# Single substitutions in a nanobody designed against a DUF721 domain-containing protein

The target was a DUF721 domain-containing protein from Saprospiraceae.

Target sequence, possibly one domain of the protein: MQGDNNRPLKEWLQVFAQSPQLRAKLYQTRIEKMWVELMGPVISGYTQRIKLDGHVLLLFIESSSLKSELTIMKENIRTLVNERLGEDFVTEVRVL

Starting nanobody, numbered sequentially along the chain: DVQLVESGGGLVQPGGSLRLSCAASGRGSRIYAAGWFRQAPGKAREFVVAIGALSITNDAVSLEGRFTISRDNAKNTVYLQINSLRPEDTAVYYCASARTLFNISPSVMRNADYWGQGTLVTVSS

Co-folded model of the target and the binder:
């Protein structure tokens, strides 16, 4: 998988690294998909919206009791999301 | 890159109890969701119990609550307490760890990211 066949991928990766807005949008989509995998269908159903504002992951949660539980787990969420992304991109999790 | 090592297996009498441990080690070896499976000789691997975020558990209904999972996050270790042991509980018990939080269904745990080598529990006949 080396040599000339990797040049378009390398060029795309350079554009990706130089476009923080594109990276944030791509990572937001990945986080939205992984959220169902992390939480399962029932708990993910209480999630109104997931937004990645720069490096801050915003979780909009319909249930006040679930908000409280997820707030306790903010570091577990941040760590696991970053492990799934393969990069220490998310620096803060906020539960709203 | 996570290594899971089970311990605590052995020979026990019917009606007895046993506590299995599953210690995680390795770089980035945090346990998020964990579970126990068992496999008797010649049979398929069977889901026993799982634990997820906030210590939420999912127990196999057929095991009648005799199997209790717990964890110690400071020791990065998961435990399985087996009570009222029966000869049919004889099996190799496997620890599994999945990179999920609340999603601890048997099918998700069966596809867990990391597995231990197993520890043998023999209940005397």
């Amino acid at each position: 998988m080396q040599g000339d066949n990797n040049r378009p991928l390398k060029e795309w990766l350079q554009v990706f690294a130089q476009s923080p807005q594109l990276r944030a949008k791509l990572y937001q989509t990945r986080i939205e998909k992984m959220w169902v995998e992390l939480m399962g269908p029932v708990i993910s159903g209480y999630t109104q919206r997931i937004k990645l504002d720069g490096h801050v992951l915003l979780l909009f949660i319909e249930s006040s009791s679930l908000k409280s539980e997820l707030t306790i787990m903010k570091e577990n969420i941040r760590t696991l999301v970053n492990e799934r992304l393969g990069e220490d991109f998310v620096t803060e999790v906020r539960v709203l | 890159d996570v290594q899971l090592v089970e311990s605590g297996g052995g020979l026990v009498q019917p009606g007895g109890s046993l506590r299995l441990s599953c210690a995680a080690s390795g770089r980035g070896s945090r346990i998020y969701a964990a579970g126990w499976f068992r496999q008797a000789p010649g049979k398929a691997r069977e889901f026993v119990v799982a634990i997820g975020a906030l210590s939420i558990t999912n127990d196999a209904v057929s095991l009648e609550g005799r199997f209790t999972i717990s964890r110690d996050n400071a020791k990065n270790t998961v435990y399985l307490q087996i009570n009222s042991l029966r000869p049919e509980d004889t099996a190799v018990y496997y620890c599994a760890s999945a990179r999920t939080l609340f999603n601890i269904s048997p099918s998700v745990m069966r596809n867990a990211d990391y597995w231990g080598q197993g520890t043998l529990v023999t209940v005397s006949s």

All structures and outcomes described here were computed, and none was measured in an assay.

## Design 1: R99V

The CDR3 substitution R99V ranked far worse than the starting nanobody, which remained the incumbent. R99 had rested against target L80 and R84 and hydrogen-bonded to R84 through its backbone, although this brought two positive charges together. With valine, the nanobody could not be placed reliably on the target. The long arginine side chain may have supplied packing that outweighed the repulsion.

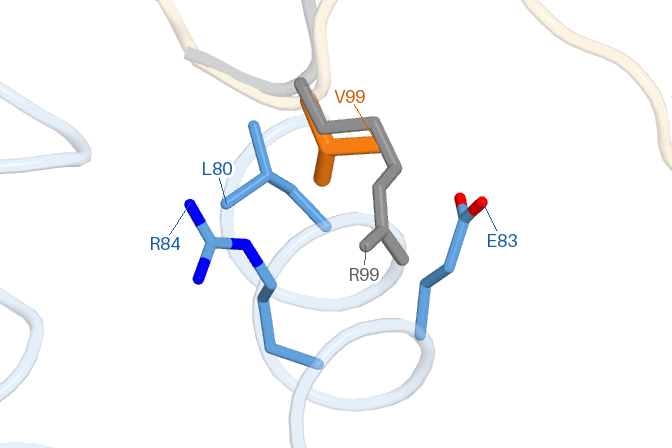
R99V with target L80, E83 and R84, showing the old side chain in gray, the new one in orange and the target residues in blue. In every panel, a dashed line is a polar contact in that particular model; a bond that most other predictions lack is treated as absent in the text.

## Design 2: N103R

Computed binding fell sharply with N103R, also in CDR3. N103 had hydrogen-bonded to the backbone of target E37, shared a main-chain hydrogen bond with L38 and lain against G40, just past the end of a helix. The arginine variant gave no dependable binding mode, perhaps because its side chain was too long for a site so close to the target backbone.

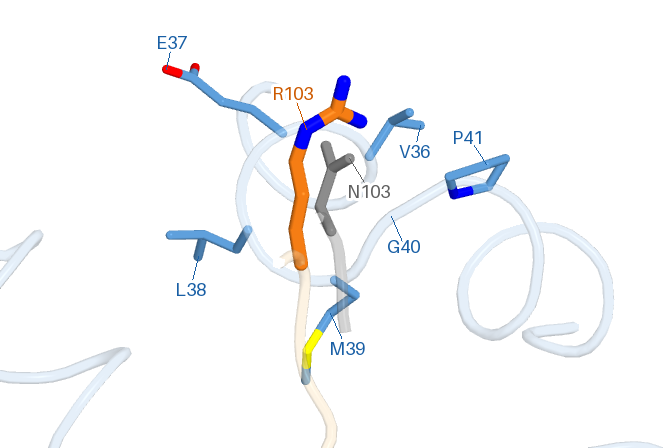
N103R beside target V36, E37, L38, M39, G40 and P41.

## Design 3: T100V

T100V in CDR3 was computed to be favorable, and this design became the incumbent. Threonine had packed against target L38, whereas valine touched both L38 and E37. The two side chains have nearly the same shape, but valine carries a methyl in place of the hydroxyl, which probably suited the neighboring leucine better.

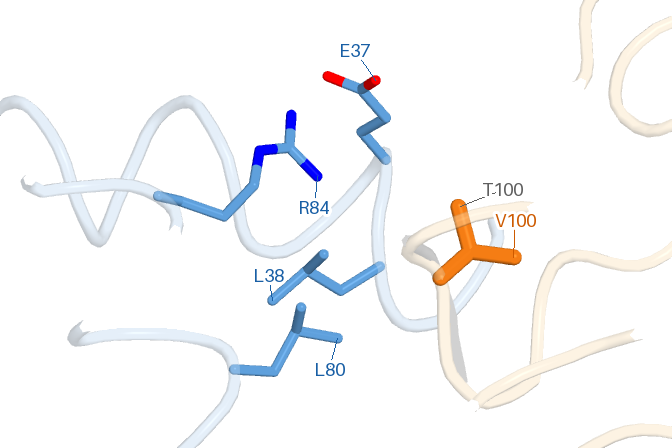
T100V with target E37, L38, L80 and R84.

## Design 4: N103D

Added to the T100V incumbent, N103D ranked much worse. The asparagine had contacted target E37 and G40 and bonded to the backbones of E37 and L38, but the aspartate complex was too uncertain to interpret. Aspartate is similar in size yet lacks the amide hydrogen-bond donor, and its negative charge may also have been unwelcome near target E37.

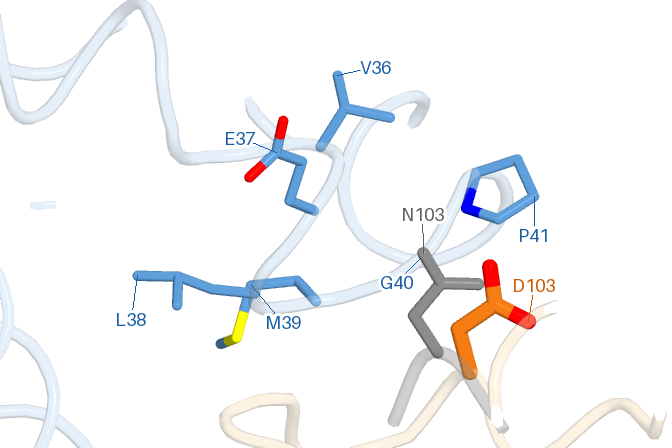
N103D and the target segment from V36 to P41.

## Design 5: N103R

N103R, now in the presence of V100, was again computed to be strongly unfavorable. No credible arrangement replaced the asparagine's contacts with target E37, L38 and G40. Arginine can donate hydrogen bonds, so the result suggested that a donor at this position also needed a suitable length and geometry.

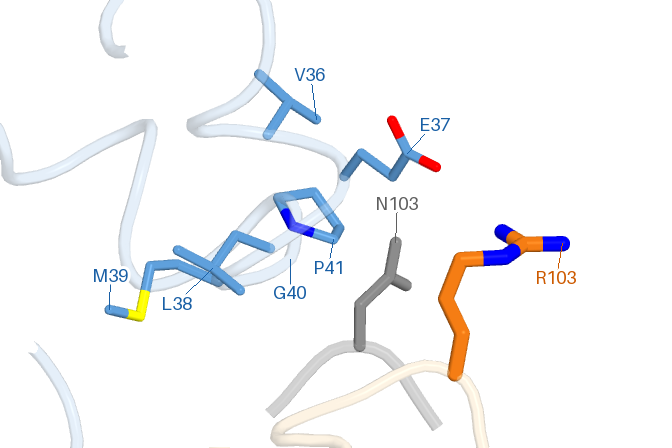
N103R on the T100V background, with target residues V36 to P41.

## Design 6: L101Q

The CDR3 substitution L101Q left computed binding about level and was not carried forward. L101 had sat among target M39, M73, I77 and L80, with a main-chain hydrogen bond to L38. Glutamine made no consistent contact, and the nanobody shifted. Binder R30 moved from target N76 to M73, while binder Y32 left target L80 and E83 to pack against E69 and hydrogen-bond with it. These new contacts may have offset the loss, so the tie did not show that glutamine suited the hydrophobic patch.

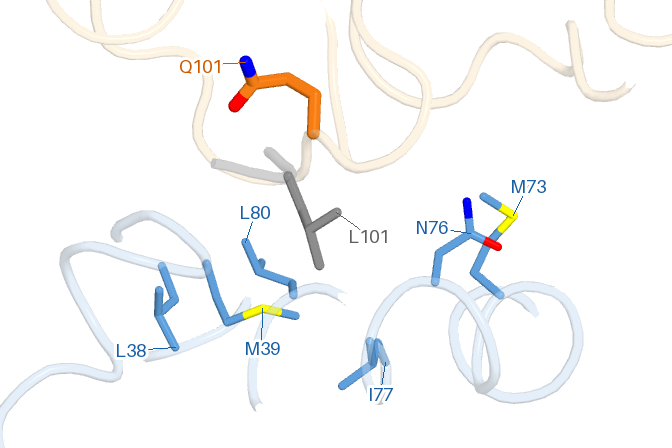
L101Q with target L38, M39, M73, N76, I77 and L80.

## Design 7: L101H

With L101H, computed binding dropped steeply. Leucine had occupied the nonpolar surface formed by target M39, M73, I77 and L80, and the histidine variant found no well-defined position on the target. A rigid, polar ring was presumably a poor match for that surface.

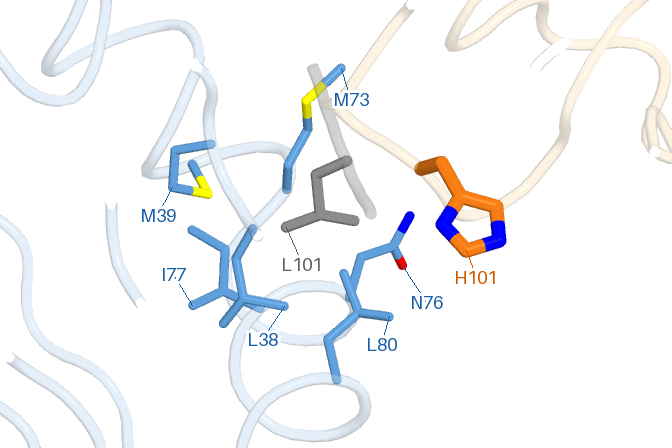
L101H near target L38, M39, M73, N76, I77 and L80.

## Design 8: N103L

N103L ranked far below the incumbent. Leucine resembles asparagine in outline, but its side chain cannot hydrogen-bond to the backbone of target E37. No trustworthy complex emerged, so the importance of that bond remained an inference, albeit one consistent with the aspartate result.

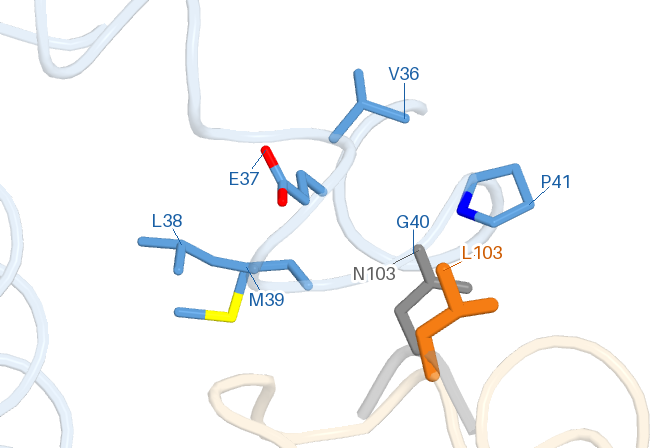
N103L alongside target residues V36 to P41.

## Design 9: L101Y

L101Y was computed to be highly unfavorable. The nanobody's placement became uncertain, leaving nothing to compare with leucine's packing against target M39, M73, I77 and L80. Both ring-bearing replacements had fared much worse than the flexible glutamine, which suggested that shape mattered here in addition to polarity.

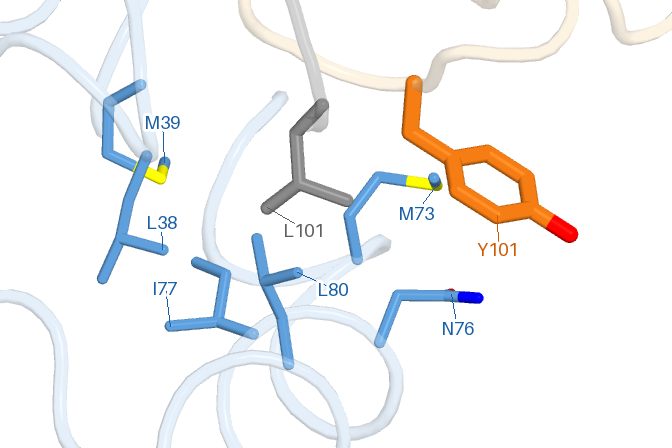
L101Y shown with target L38, M39, M73, N76, I77 and L80.

## Design 10: R99Y

Computed binding went down with R99Y. Tyrosine kept the contact with target L80 and the backbone hydrogen bond to R84, and it packed against R84 without a like charge. Elsewhere, binder Y32 gained a hydrogen bond to target T79, and binder V100 lost contact with target E37. These changes did not clearly explain the decline. It was milder than with valine, possibly because tyrosine retained more of arginine's reach.

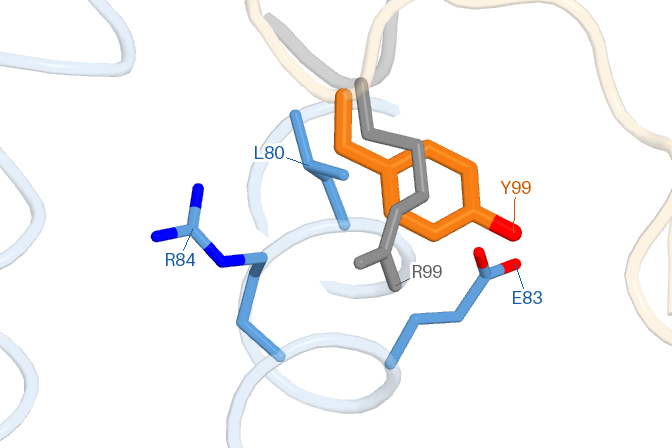
R99Y next to target L80, E83 and R84.

## Design 11: F102L

F102L in CDR3 raised computed binding, giving a new incumbent that carried both T100V and F102L. Phenylalanine had touched target M39, I43, L70 and M73. Leucine retained only M39 and I43, along with the main-chain hydrogen bond to L38. Its neighbors gained contacts, however: binder L101 with target L38, and binder N103 with target M39. The smaller side chain may have let the loop settle more closely against the target.

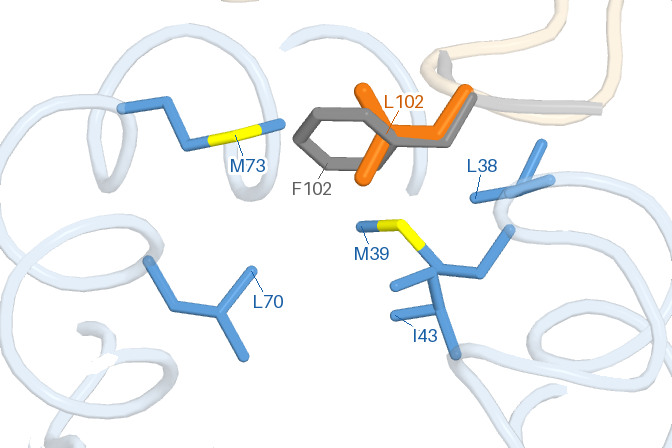
F102L with target L38, M39, I43, L70 and M73.

## Design 12: L102Y

L102Y ranked worse than the new incumbent. Tyrosine preserved leucine's contacts and also reached target L70, but binder L101 lost its packing against target L38 and M73. As with phenylalanine, an aromatic ring appeared to extend this position's reach at its neighbor's expense.

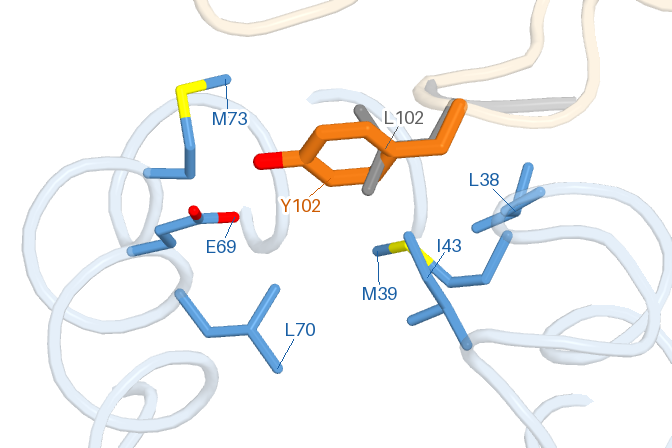
L102Y with target L38, M39, I43, E69, L70 and M73.

## Design 13: N103Q

N103Q was computed to be unfavorable. Glutamine kept the main-chain bond to target L38 and the contact with G40, but lost the hydrogen bond to the E37 backbone and the packing against E37 and M39. Binder V100 also came away from target L38. The extra methylene probably carried the amide past its partner, although the penalty was smaller than for the earlier replacements of N103.

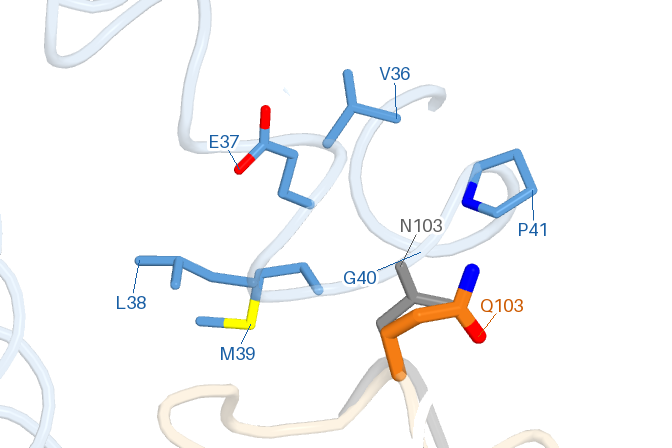
N103Q beside the target stretch from V36 to P41.

## Design 14: Y32F

The CDR1 substitution Y32F made little difference to computed binding, and the incumbent stayed. Tyrosine had lain against target T79, L80 and E83 and hydrogen-bonded to E83. Phenylalanine gave up E83, kept T79 and L80, and picked up N76. Contacts of binder A53 with target M73 and binder L101 with target L38 also lapsed. The ring therefore seemed to matter more than its hydroxyl.

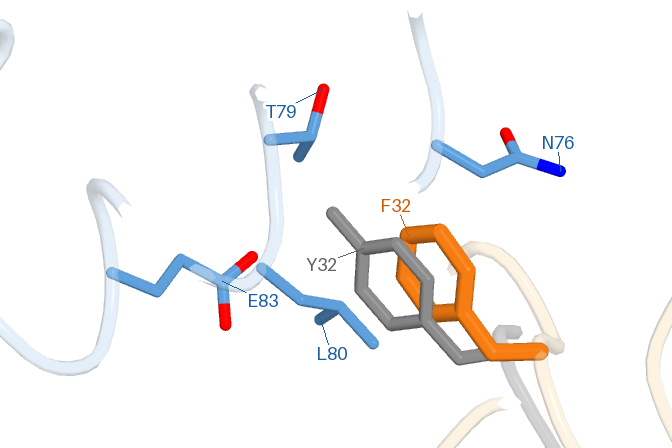
Y32F with target N76, T79, L80 and E83.

## Design 15: V100A

V100A lowered computed binding. Where valine had packed against target L38, alanine only grazed E37, L38 and L80. Together with the threonine comparison, this suggested that position 100 needed both nonpolar character and enough bulk to meet the target leucine.

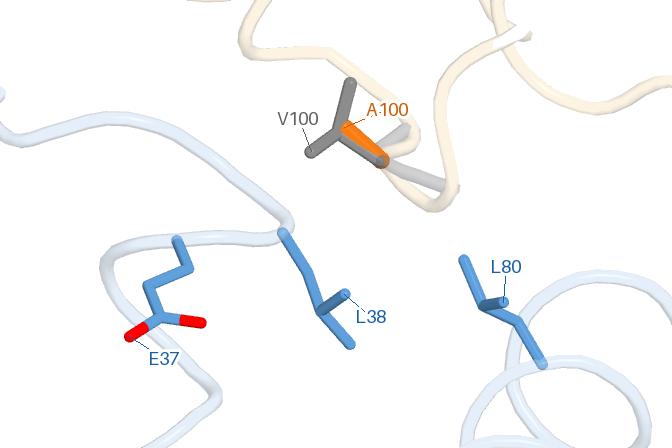
V100A near target E37, L38 and L80.

## Design 16: Y32K

The Y32K design ranked much worse than the incumbent. Lysine retained only the contact with target L80, losing T79 and E83, and it formed no salt bridge with E83 despite their opposite charges. The hydrogen bond from binder R30 to target N76 disappeared as well. A flexible, charged chain apparently could not replace a broad ring on this helix face.

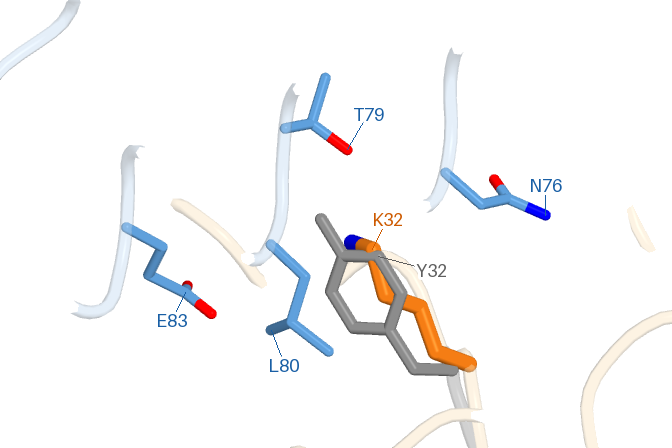
Y32K beside target N76, T79, L80 and E83.

## Design 17: L102T

L102T was computed to be roughly neutral, so leucine was retained. Threonine maintained the packing against target M39 and I43 and the main-chain bond to L38, and it added a hydrogen bond to the M39 backbone. That bond may have compensated for its smaller nonpolar surface. The result fitted a preference for compact side chains at this position.

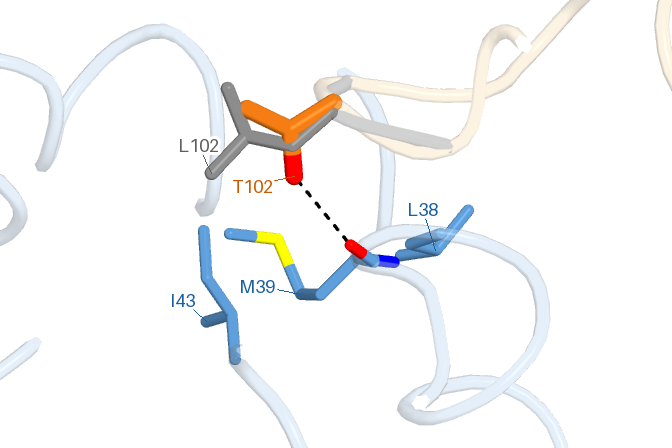
L102T with target L38, M39 and I43.

## Design 18: N103D

When N103D was repeated with L102 in place, computed binding again went down sharply. This time the complex could be interpreted: aspartate kept the main-chain bond to target L38 and the contact with G40, but lost the bond to the E37 backbone and the packing against E37 and M39. Binder V100 also lost target L38. This supported the inference that the asparagine's amide donor helped to seat the loop.

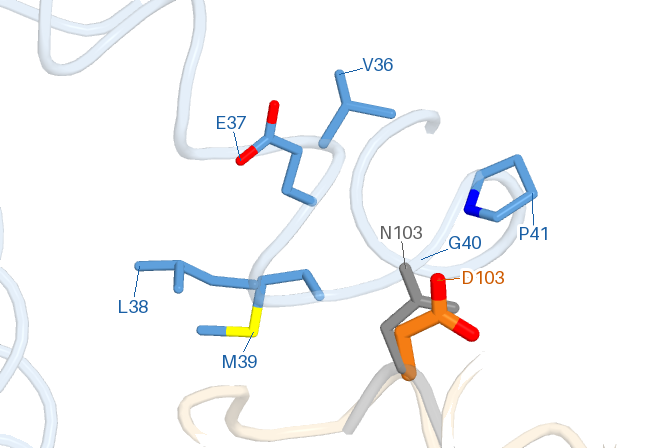
N103D on the T100V and F102L background, with target residues V36 to P41.

## Design 19: R30G

R30G in CDR1 ranked worse and was not kept. Arginine had hydrogen-bonded to target N76, whereas glycine had no lasting contact. The backbone of binder I31 bonded to N76 instead, but binder Y32 lost both its bond and its packing with target E83, and binder L101 lost its packing against target L38. Removing the side chain, or adding glycine's flexibility, may have loosened CDR1.

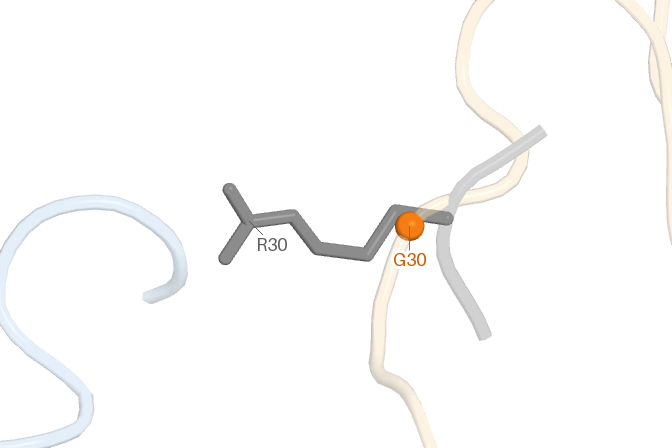
R30G with the old binder superimposed on the new pose and no target residue near enough to be drawn.

## Final design: T100V and F102L

The best design overall was design 11, which carried T100V and F102L. It ranked far better than the starting nanobody, and its interface was predicted with confidence.

Final sequence: DVQLVESGGGLVQPGGSLRLSCAASGRGSRIYAAGWFRQAPGKAREFVVAIGALSITNDAVSLEGRFTISRDNAKNTVYLQINSLRPEDTAVYYCASARVLLNISPSVMRNADYWGQGTLVTVSS

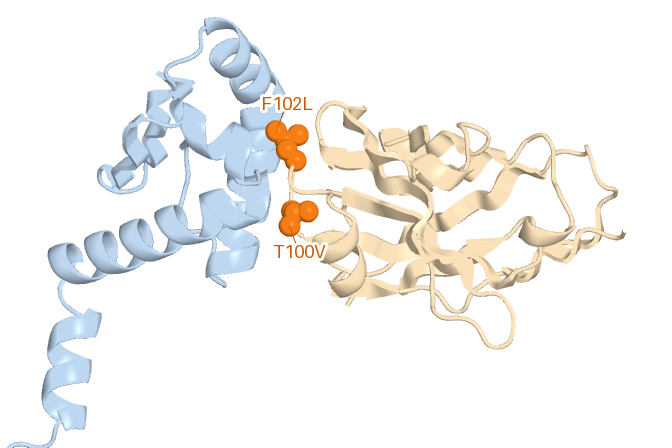
The final complex, with the target in pale blue, the nanobody in pale orange and the substituted side chains V100 and L102 as orange spheres.

## What the predictions favored against this target

The predicted interface centered on CDR3, where binder residues 101 to 103 made main-chain hydrogen bonds with target L38. Asparagine was strongly preferred at binder position 103, probably as a short, neutral donor to the target E37 backbone. Longer, charged and nonpolar replacements all ranked lower. At binder position 101, leucine covered the hydrophobic patch around target M39, M73, I77 and L80, and glutamine matched it only in a shifted pose. The gains came from modest adjustments nearby: a branched, nonpolar valine at binder position 100 against target L38, and a compact residue at 102 against target M39 and I43, where leucine and threonine ranked alike.

Along the target helix bearing N76, L80 and R84, the predictions favored an aromatic ring at binder position 32, with or without a hydroxyl, and the original arginines at 30 and 99, despite the like charge near the latter. Binder A53 and L54 in CDR2 contacted the region around target M73 but were never varied.

The predictions argued against replacing binder N103, placing rings at 101 or 102, shrinking the side chains at 30, 99 or 100, and trading the ring at 32 for lysine.